Interviewer: How does a nanobody grip a surface that mixes exposed aromatic rings with acidic side chains? That is the problem posed by this site on a SnoaL-like domain-containing protein from Cellvibrio.

The target sequence is: MLDQPENILHEKNELLVTRFLTSIFKHQITGQEKTALFSNTLMDTLSCQGFPEFNPQTSTELSGFLNYLLDVFRQPTISINTITADDTTVLIHFRIQGNHHEEFMGLTASCGKLLLTAHIRFTLRENKISEISMYNKHVSLTTNKGYTYELTNQQDPIPQ

The starting nanobody, numbered sequentially rather than by an antibody scheme, is: QVQLQESGGGLVQAGGSLRLSCAASGYTSSIRLMGWYRQAPGKEREFVAAINRGGRTFYADSVKGRFTISRDNAKNTVYLQMNSLKPEDTAVYYCAAILSGTNNFGYWGQGTQVTVSS

The predicted pose of the binder on its target:
């Protein structure tokens, strides 16, 4: 047997999450292409936890939240430091950095570099994302002079 | 407890403008975020826009650039300025709020009808 279905499914689950994040943050797709991505990637109803400001309950709410993040992190750079998957779950350690343009988690907009790291757990049903949980959020701001400030997490973490 | 009262709905021709208001009363100091949802006949309720106490805004893609949400903290009122209206904007518009201690919309108004004729 040369084919191992569980490994293929885990890889597909990882790719689905990675493709979604890079499409939004790296390629910054819009319009019909974004609509197609959301329809192909997300269940219409979502269960989200641990998000700053509000927890999206639909793909439309998630789109609104993601637009907000792109306003906060101008010219963003993302990385996925770790990624693991099983049949129904993808867990990542996510990093986004950008020019701090809007208020975020109590930080007034600045000229500095804003960094967010978080663990994100994606739960999949029917080959689509049905749940997103963010936890272990850490925010830091690096000023033009190189000083770094860290923020206390303002949201209750999702149990691990 | 918080109560939300919408106003400003009505009939308008396509391309026109309308301004909705939502006044909050009760324990309004606990409100962290206020927003608007809409529901067209036979469709699921959908997110439109939201604003937090500091004025930070969130928009659905379908309305970004046409709708503007704003807030008057002294009056505990949020506004939705709707420009370039289209027949597909026809819906009942609901005001909603998130209170301190949660990130979920848990308080809702009764809704106001917006009808955009072609």
């Amino acid at each position: 047997m040369l084919d191992q279905p569980e490994n293929i499914l885990h890889e597909k689950n990882e790719l689905l999450v990675t493709r979604f994040l890079t499409s939004i943050f790296k390629h910054q797709i819009t319009g019909q292409e974004k609509t197609a991505l959301f329809s192909n990637t997300l269940m219409d109803t979502l269960s989200c936890q641990g998000f700053p400001e509000f927890n999206p309950q639909t793909s439309t709410e998630l789109s609104g939240f993601l637009n907000y993040l792109l306003d906060v992190f101008r010219q963003p750079t993302i990385s996925i430091n770790t990624i693991t998957a099983d049949d129904t779950t993808v867990l990542i350690h996510f990093r986004i950095q950008g020019n701090h343009h809007e208020e975020f988690m109590g930080l007034t907009a600045s000229c500095g570099k804003l960094l967010l790291t978080a663990h994100i757990r994606f739960t999949l049903r029917e080959n689509k994302i049905s749940e997103i949980s963010m936890y272990n959020k850490h925010v830091s701001l690096t000023t033009n002079k190189g000083y770094t400030y860290e923020l206390t997490n303002q949201q209750d973490p999702i149990p691990q | 407890q918080v109560q939300l009262q919408e106003s400003g709905g009505g009939l308008v021709q396509a391309g026109g403008s309308l301004r909705l208001s939502c006044a909050a009363s009760g324990y309004t100091s606990s409100i962290r975020l206020m927003g608007w949802y809409r529901q067209a006949p036979g469709k699921e309720r959908e997110f439109v826009a939201a604003i937090n106490r500091g004025g930070r805004t969130f928009y659905a893609d379908s309305v970004k650039g046409r709708f503007t949400i704003s807030r008057d903290n002294a009056k505990n009122t949020v506004y939705l300025q709707m420009n370039s209206l289209k027949p597909e904007d026809t819906a009942v518009y609901y005001c909603a709020a998130i209170l301190s201690g949660t990130n979920n919309f848990g308080y809702w108004g009764q809704g106001t009808q917006v009808t955009v004729s072609s």

Designer: It needs nonpolar surface for target F54 and Y68, and polar partners for nearby carboxylates such as E53, E61 and D71. All structures and binding outcomes here are computed predictions, not measurements. Each step is compared with the parent sequence, the best design so far.

Interviewer: The first step pairs F58M in CDR2 with N104R in CDR3. Binder F58 lies against target E53, F54 and Y68, while N104 hydrogen-bonds to target N55.

Designer: The pair is predicted to strengthen binding and becomes the parent sequence. Methionine keeps the same neighbours, and arginine rests against target Q57, perhaps thanks to its longer reach. Neither substitution can be credited separately.

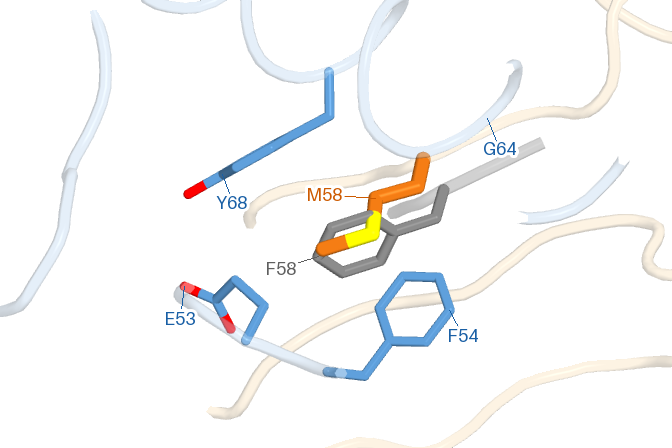
F58M beside target E53, F54, G64 and Y68, with the old side chain gray, the new one orange and target residues blue. Each close-up shows one of several predicted models, with close polar atoms joined by dashes; the discussion ignores those that don't recur across predictions.

Interviewer: What about L33I in CDR1, where leucine touches target F54?

Designer: Predicted binding weakens, so leucine stays. Isoleucine meets target E53 instead, and in this background it probably gives up useful cover of the aromatic ring.

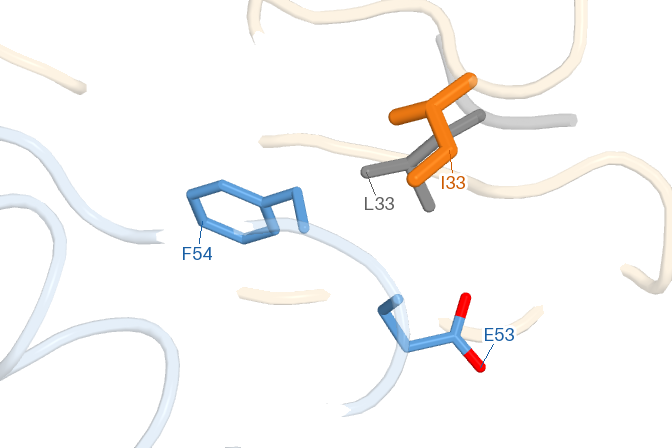
L33I with target E53 and F54.

Interviewer: Next come I98V, N103D and F105Y in CDR3. All three original residues touch target F54, and N103 also hydrogen-bonds to the target backbone at F51 and N55.

Designer: Together they are predicted to weaken binding sharply, and no reliable complex emerges. Less hydrocarbon and more polarity around target F54 may be responsible, as may a new negative charge near target E53.

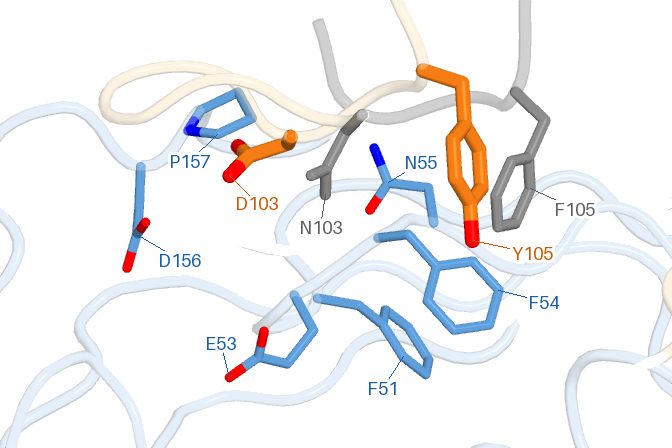
N103D and F105Y with target F51, E53, F54, N55, D156 and P157.

Interviewer: And L33R with T102V? Leucine sits on target F54, while binder T102 in CDR3 has no consistent partner.

Designer: A large loss of binding is predicted, with no dependable pose. Arginine may struggle to bury its charge against the ring, though valine could also disturb the loop.

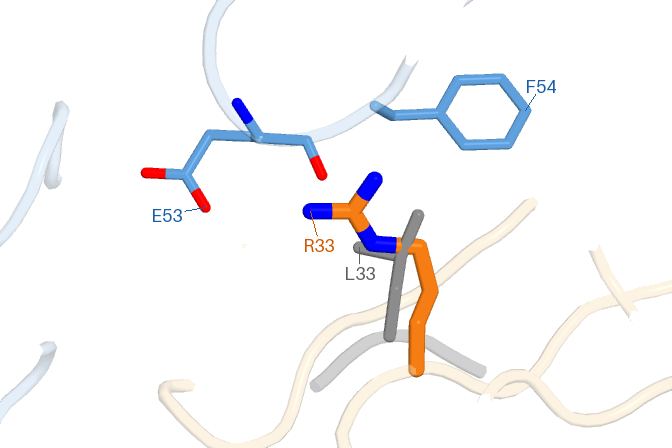
L33R with target E53 and F54.

Interviewer: Now take R56N, I98L and N103V. Binder R56 in CDR2 lies along target Y68, V72, E102 and E103, forming a salt bridge with E102. I98 and N103 retain the contacts just described.

Designer: This set is predicted to weaken binding. Asparagine touches target Y68 and bonds to the E103 backbone, and leucine keeps target F54. Valine preserves the backbone pairing with target N55 but loses F51 and F54, a plausible cost.

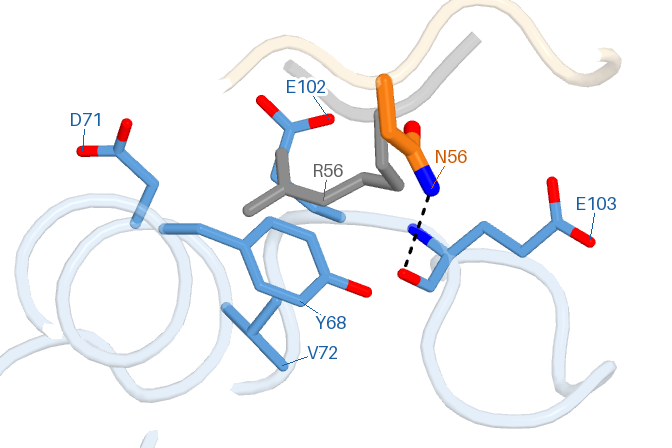
R56N with target Y68, D71, V72, E102 and E103.

Interviewer: What does I98L do alone, given isoleucine's contact with target F54?

Designer: Predicted binding is essentially unchanged, and the parent sequence stands. Leucine still reaches the ring, although two contacts elsewhere lapse. This points to R56N or N103V as the source of the previous loss.

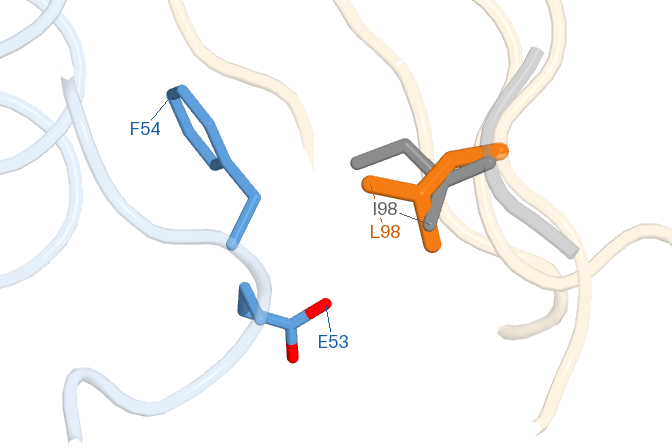
I98L with target E53 and F54.

Interviewer: Consider T57Q and Y59F in CDR2. Threonine grazes target Y68, and the tyrosine backbone hydrogen-bonds to target N67.

Designer: They are predicted to weaken binding. Both contacts survive, while binder F105 loses touch with target F54. The local contacts offer no clear explanation.

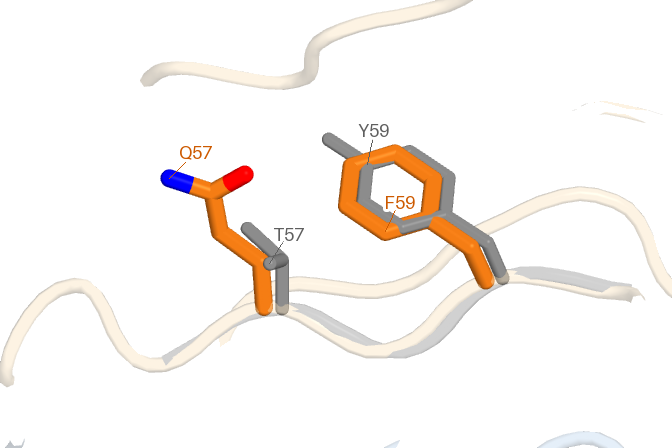
T57Q and Y59F, with no target residue close enough to be drawn.

Interviewer: What about R56Y, replacing the arginine that spans target Y68 to E103 and pairs with E102?

Designer: It is predicted to weaken binding greatly, leaving the placement uncertain. A broad, rigid ring may not fit where a flexible chain does.

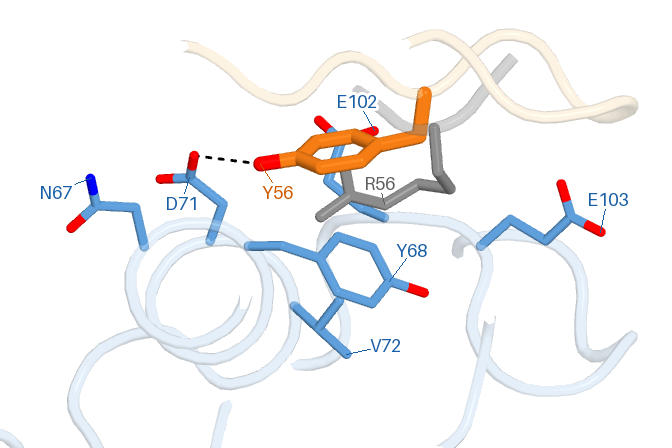
R56Y with target N67, Y68, D71, V72, E102 and E103.

Interviewer: And R56G, removing that same side chain and its salt bridge?

Designer: Glycine is predicted to strengthen binding greatly, and it enters the parent sequence. It only brushes target Y68 and E102, so added contact here is not the explanation. Relief of crowding or backbone strain could be, which would also fit the results with tyrosine and asparagine.

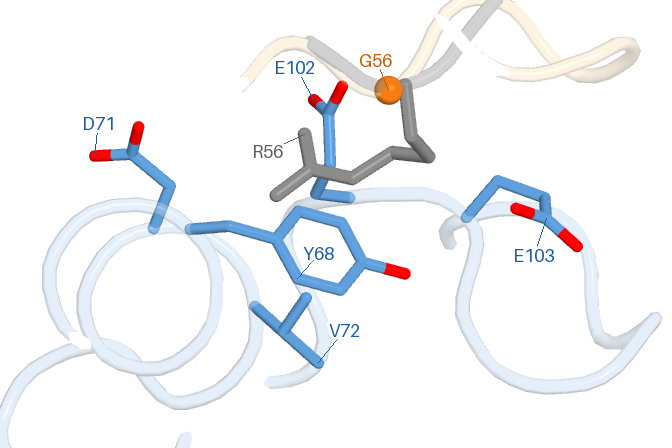
R56G with target Y68, D71, V72, E102 and E103.

Interviewer: The next step combines R32N, N52L and G56D. Binder R32 in CDR1 bonds to the target E53 backbone, N52 in CDR2 bonds to target E53 and E103, and G56 skims target Y68 and E102.

Designer: Predicted binding falls steeply, without a credible pose. Leucine cannot make those side-chain hydrogen bonds, and aspartate brings bulk and negative charge toward glutamates. Any of the three could contribute.

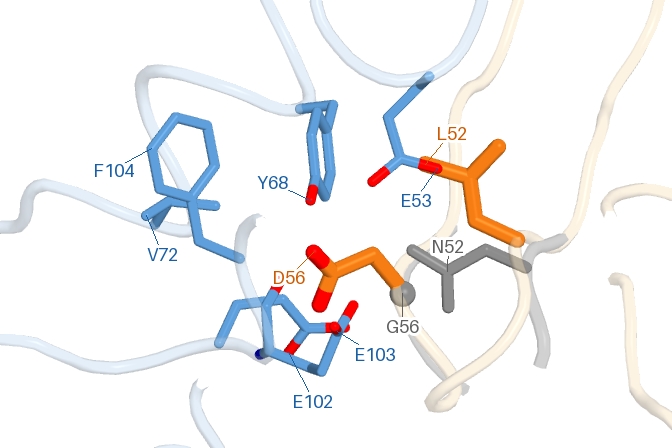
N52L and G56D overlaid on the parent pose, with target E53, Y68, V72, E102, E103 and F104.

Interviewer: How about R32T with T57L? Arginine has that bond to target E53, and threonine lightly touches target Y68, D71 and E102.

Designer: The combination is predicted to weaken binding. Position 32 loses steady contact, leucine remains peripheral, and binder R104 leaves target Q57. Threonine is probably too short to replace arginine's hydrogen bond.

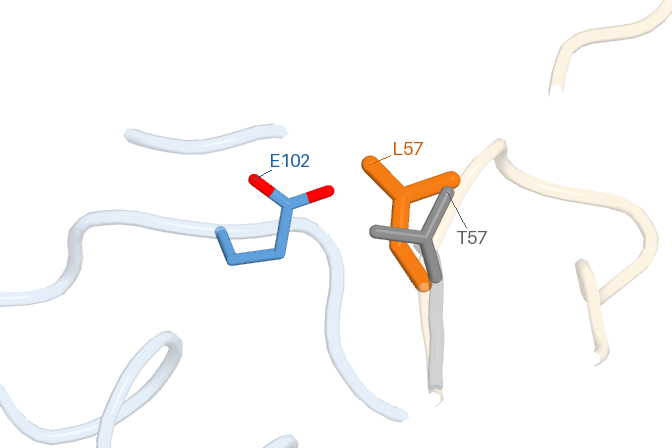
T57L with target E102.

Interviewer: Then there are L33I, M58F and S100E. Leucine touches target F54, methionine touches target E53, F54 and Y68, and binder S100 in CDR3 has no regular partner.

Designer: These are predicted to strengthen binding, and all three carry forward. Isoleucine now reaches both target E53 and F54, while phenylalanine adds target G64 and F65 to methionine's contacts. E100 finds no steady partner. Fuller packing may explain the gain, though no substitution is isolated. L33I's different showing earlier suggests that its surroundings matter.

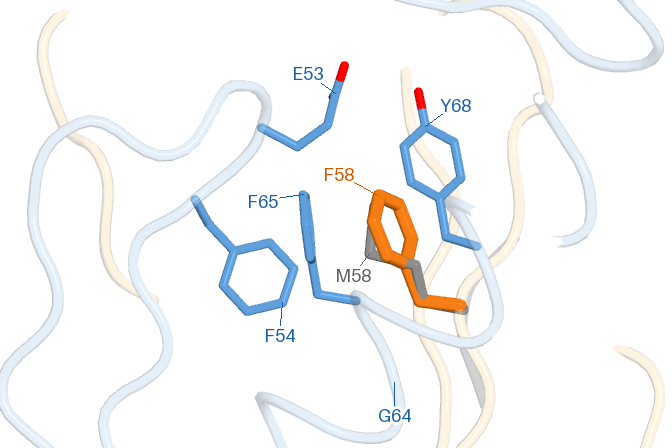
M58F with target E53, F54, G64, F65 and Y68.

Interviewer: What follows from T57V and F58V? Threonine grazes target Y68 and D71, and phenylalanine covers the patch you just described.

Designer: A severe weakening is predicted, and the binder has no convincing position. Valine at 58 probably cannot span the patch, but T57V clouds the attribution.

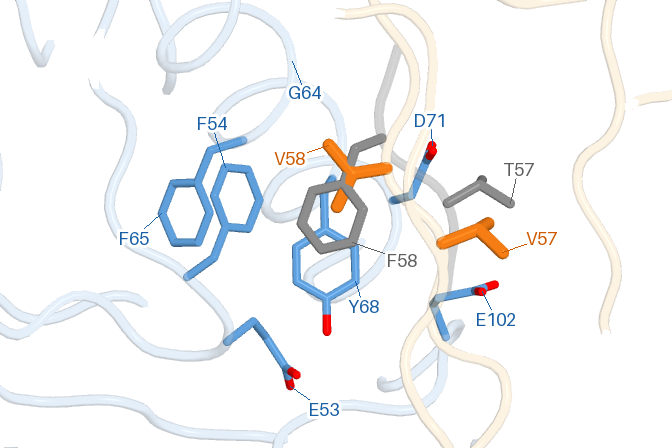
F58V and T57V with target E53, F54, G64, F65, Y68, D71 and E102.

Interviewer: And I33N, N52S and F58T? Binder I33 and F58 both touch target E53 and F54, and N52 bonds to target E53 and E103.

Designer: They too are predicted to weaken binding drastically, with no trustworthy complex. Two hydrophobic side chains turn polar and a hydrogen-bond donor shortens, which likely undermines both packing and polar pairing.

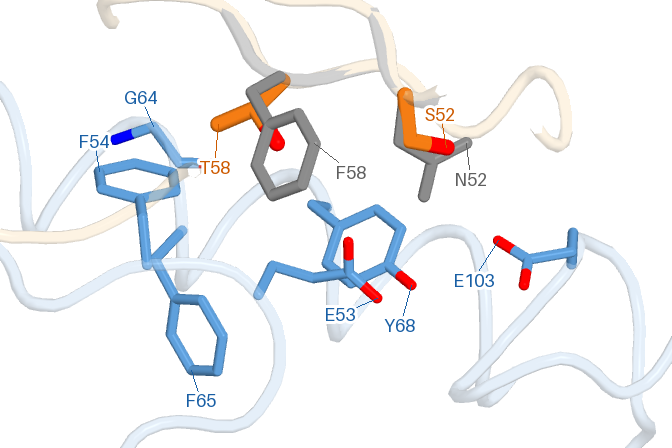
F58T and N52S overlaid on the parent pose, with target E53, F54, G64, F65, Y68 and E103.

Interviewer: What about F58V alone, replacing the ring that lies against target E53, F54, G64, F65 and Y68?

Designer: That single substitution is predicted to weaken binding greatly, again without a reliable pose, so it can account for the loss seen alongside T57V. Hydrophobicity alone seems insufficient: methionine and phenylalanine have a reach that valine lacks.

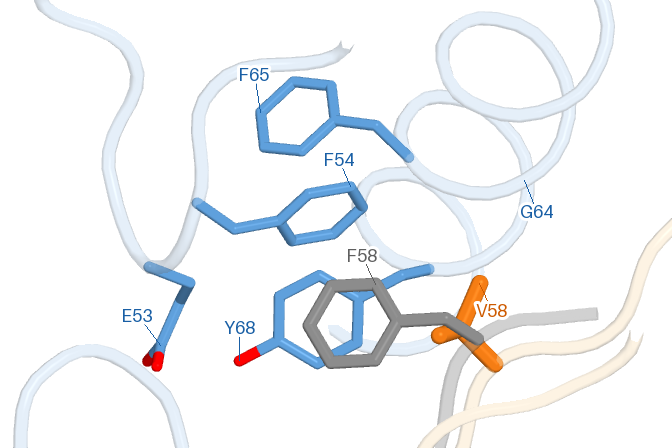
F58V with target E53, F54, G64, F65 and Y68.

Interviewer: Which design comes out best overall?

Designer: The one carrying L33I, R56G, S100E and N104R, with phenylalanine restored at 58. It is predicted to bind far more strongly than the start, through a confidently modelled interface.

Its sequence is: QVQLQESGGGLVQAGGSLRLSCAASGYTSSIRIMGWYRQAPGKEREFVAAINRGGGTFYADSVKGRFTISRDNAKNTVYLQMNSLKPEDTAVYYCAAILEGTNRFGYWGQGTQVTVSS

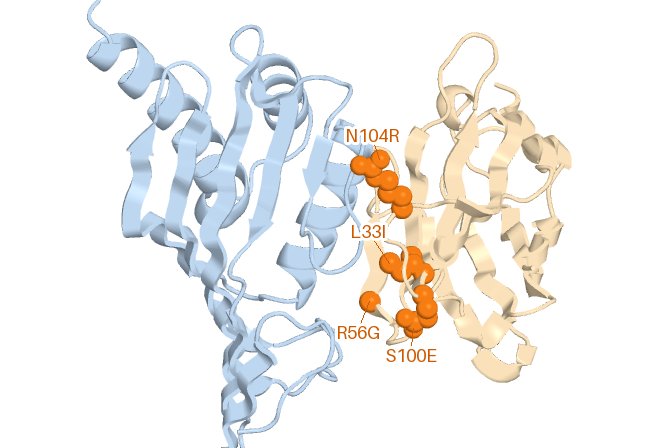
The final complex, with the target pale blue, the binder pale orange and side chains that differ from the start as orange spheres.

Interviewer: So what does this target want from a binder?

Designer: The predictions favor a large hydrophobic side chain at binder position 58, glycine at 56, and nonpolar residues at 33, 98 and 105 around target F54. They favor retaining the hydrogen bonds from binder R32 and N52 to target E53, and from N103 to target N55. In the framework, binder Y37 and F47 meet target E61, while D61 and K64 form salt bridges with target K34 and D71, although these positions are never varied. The predictions disfavor a small side chain at 58, an aromatic ring at 56 and, less certainly because the substitutions come in groups, added charge or polarity against target F54.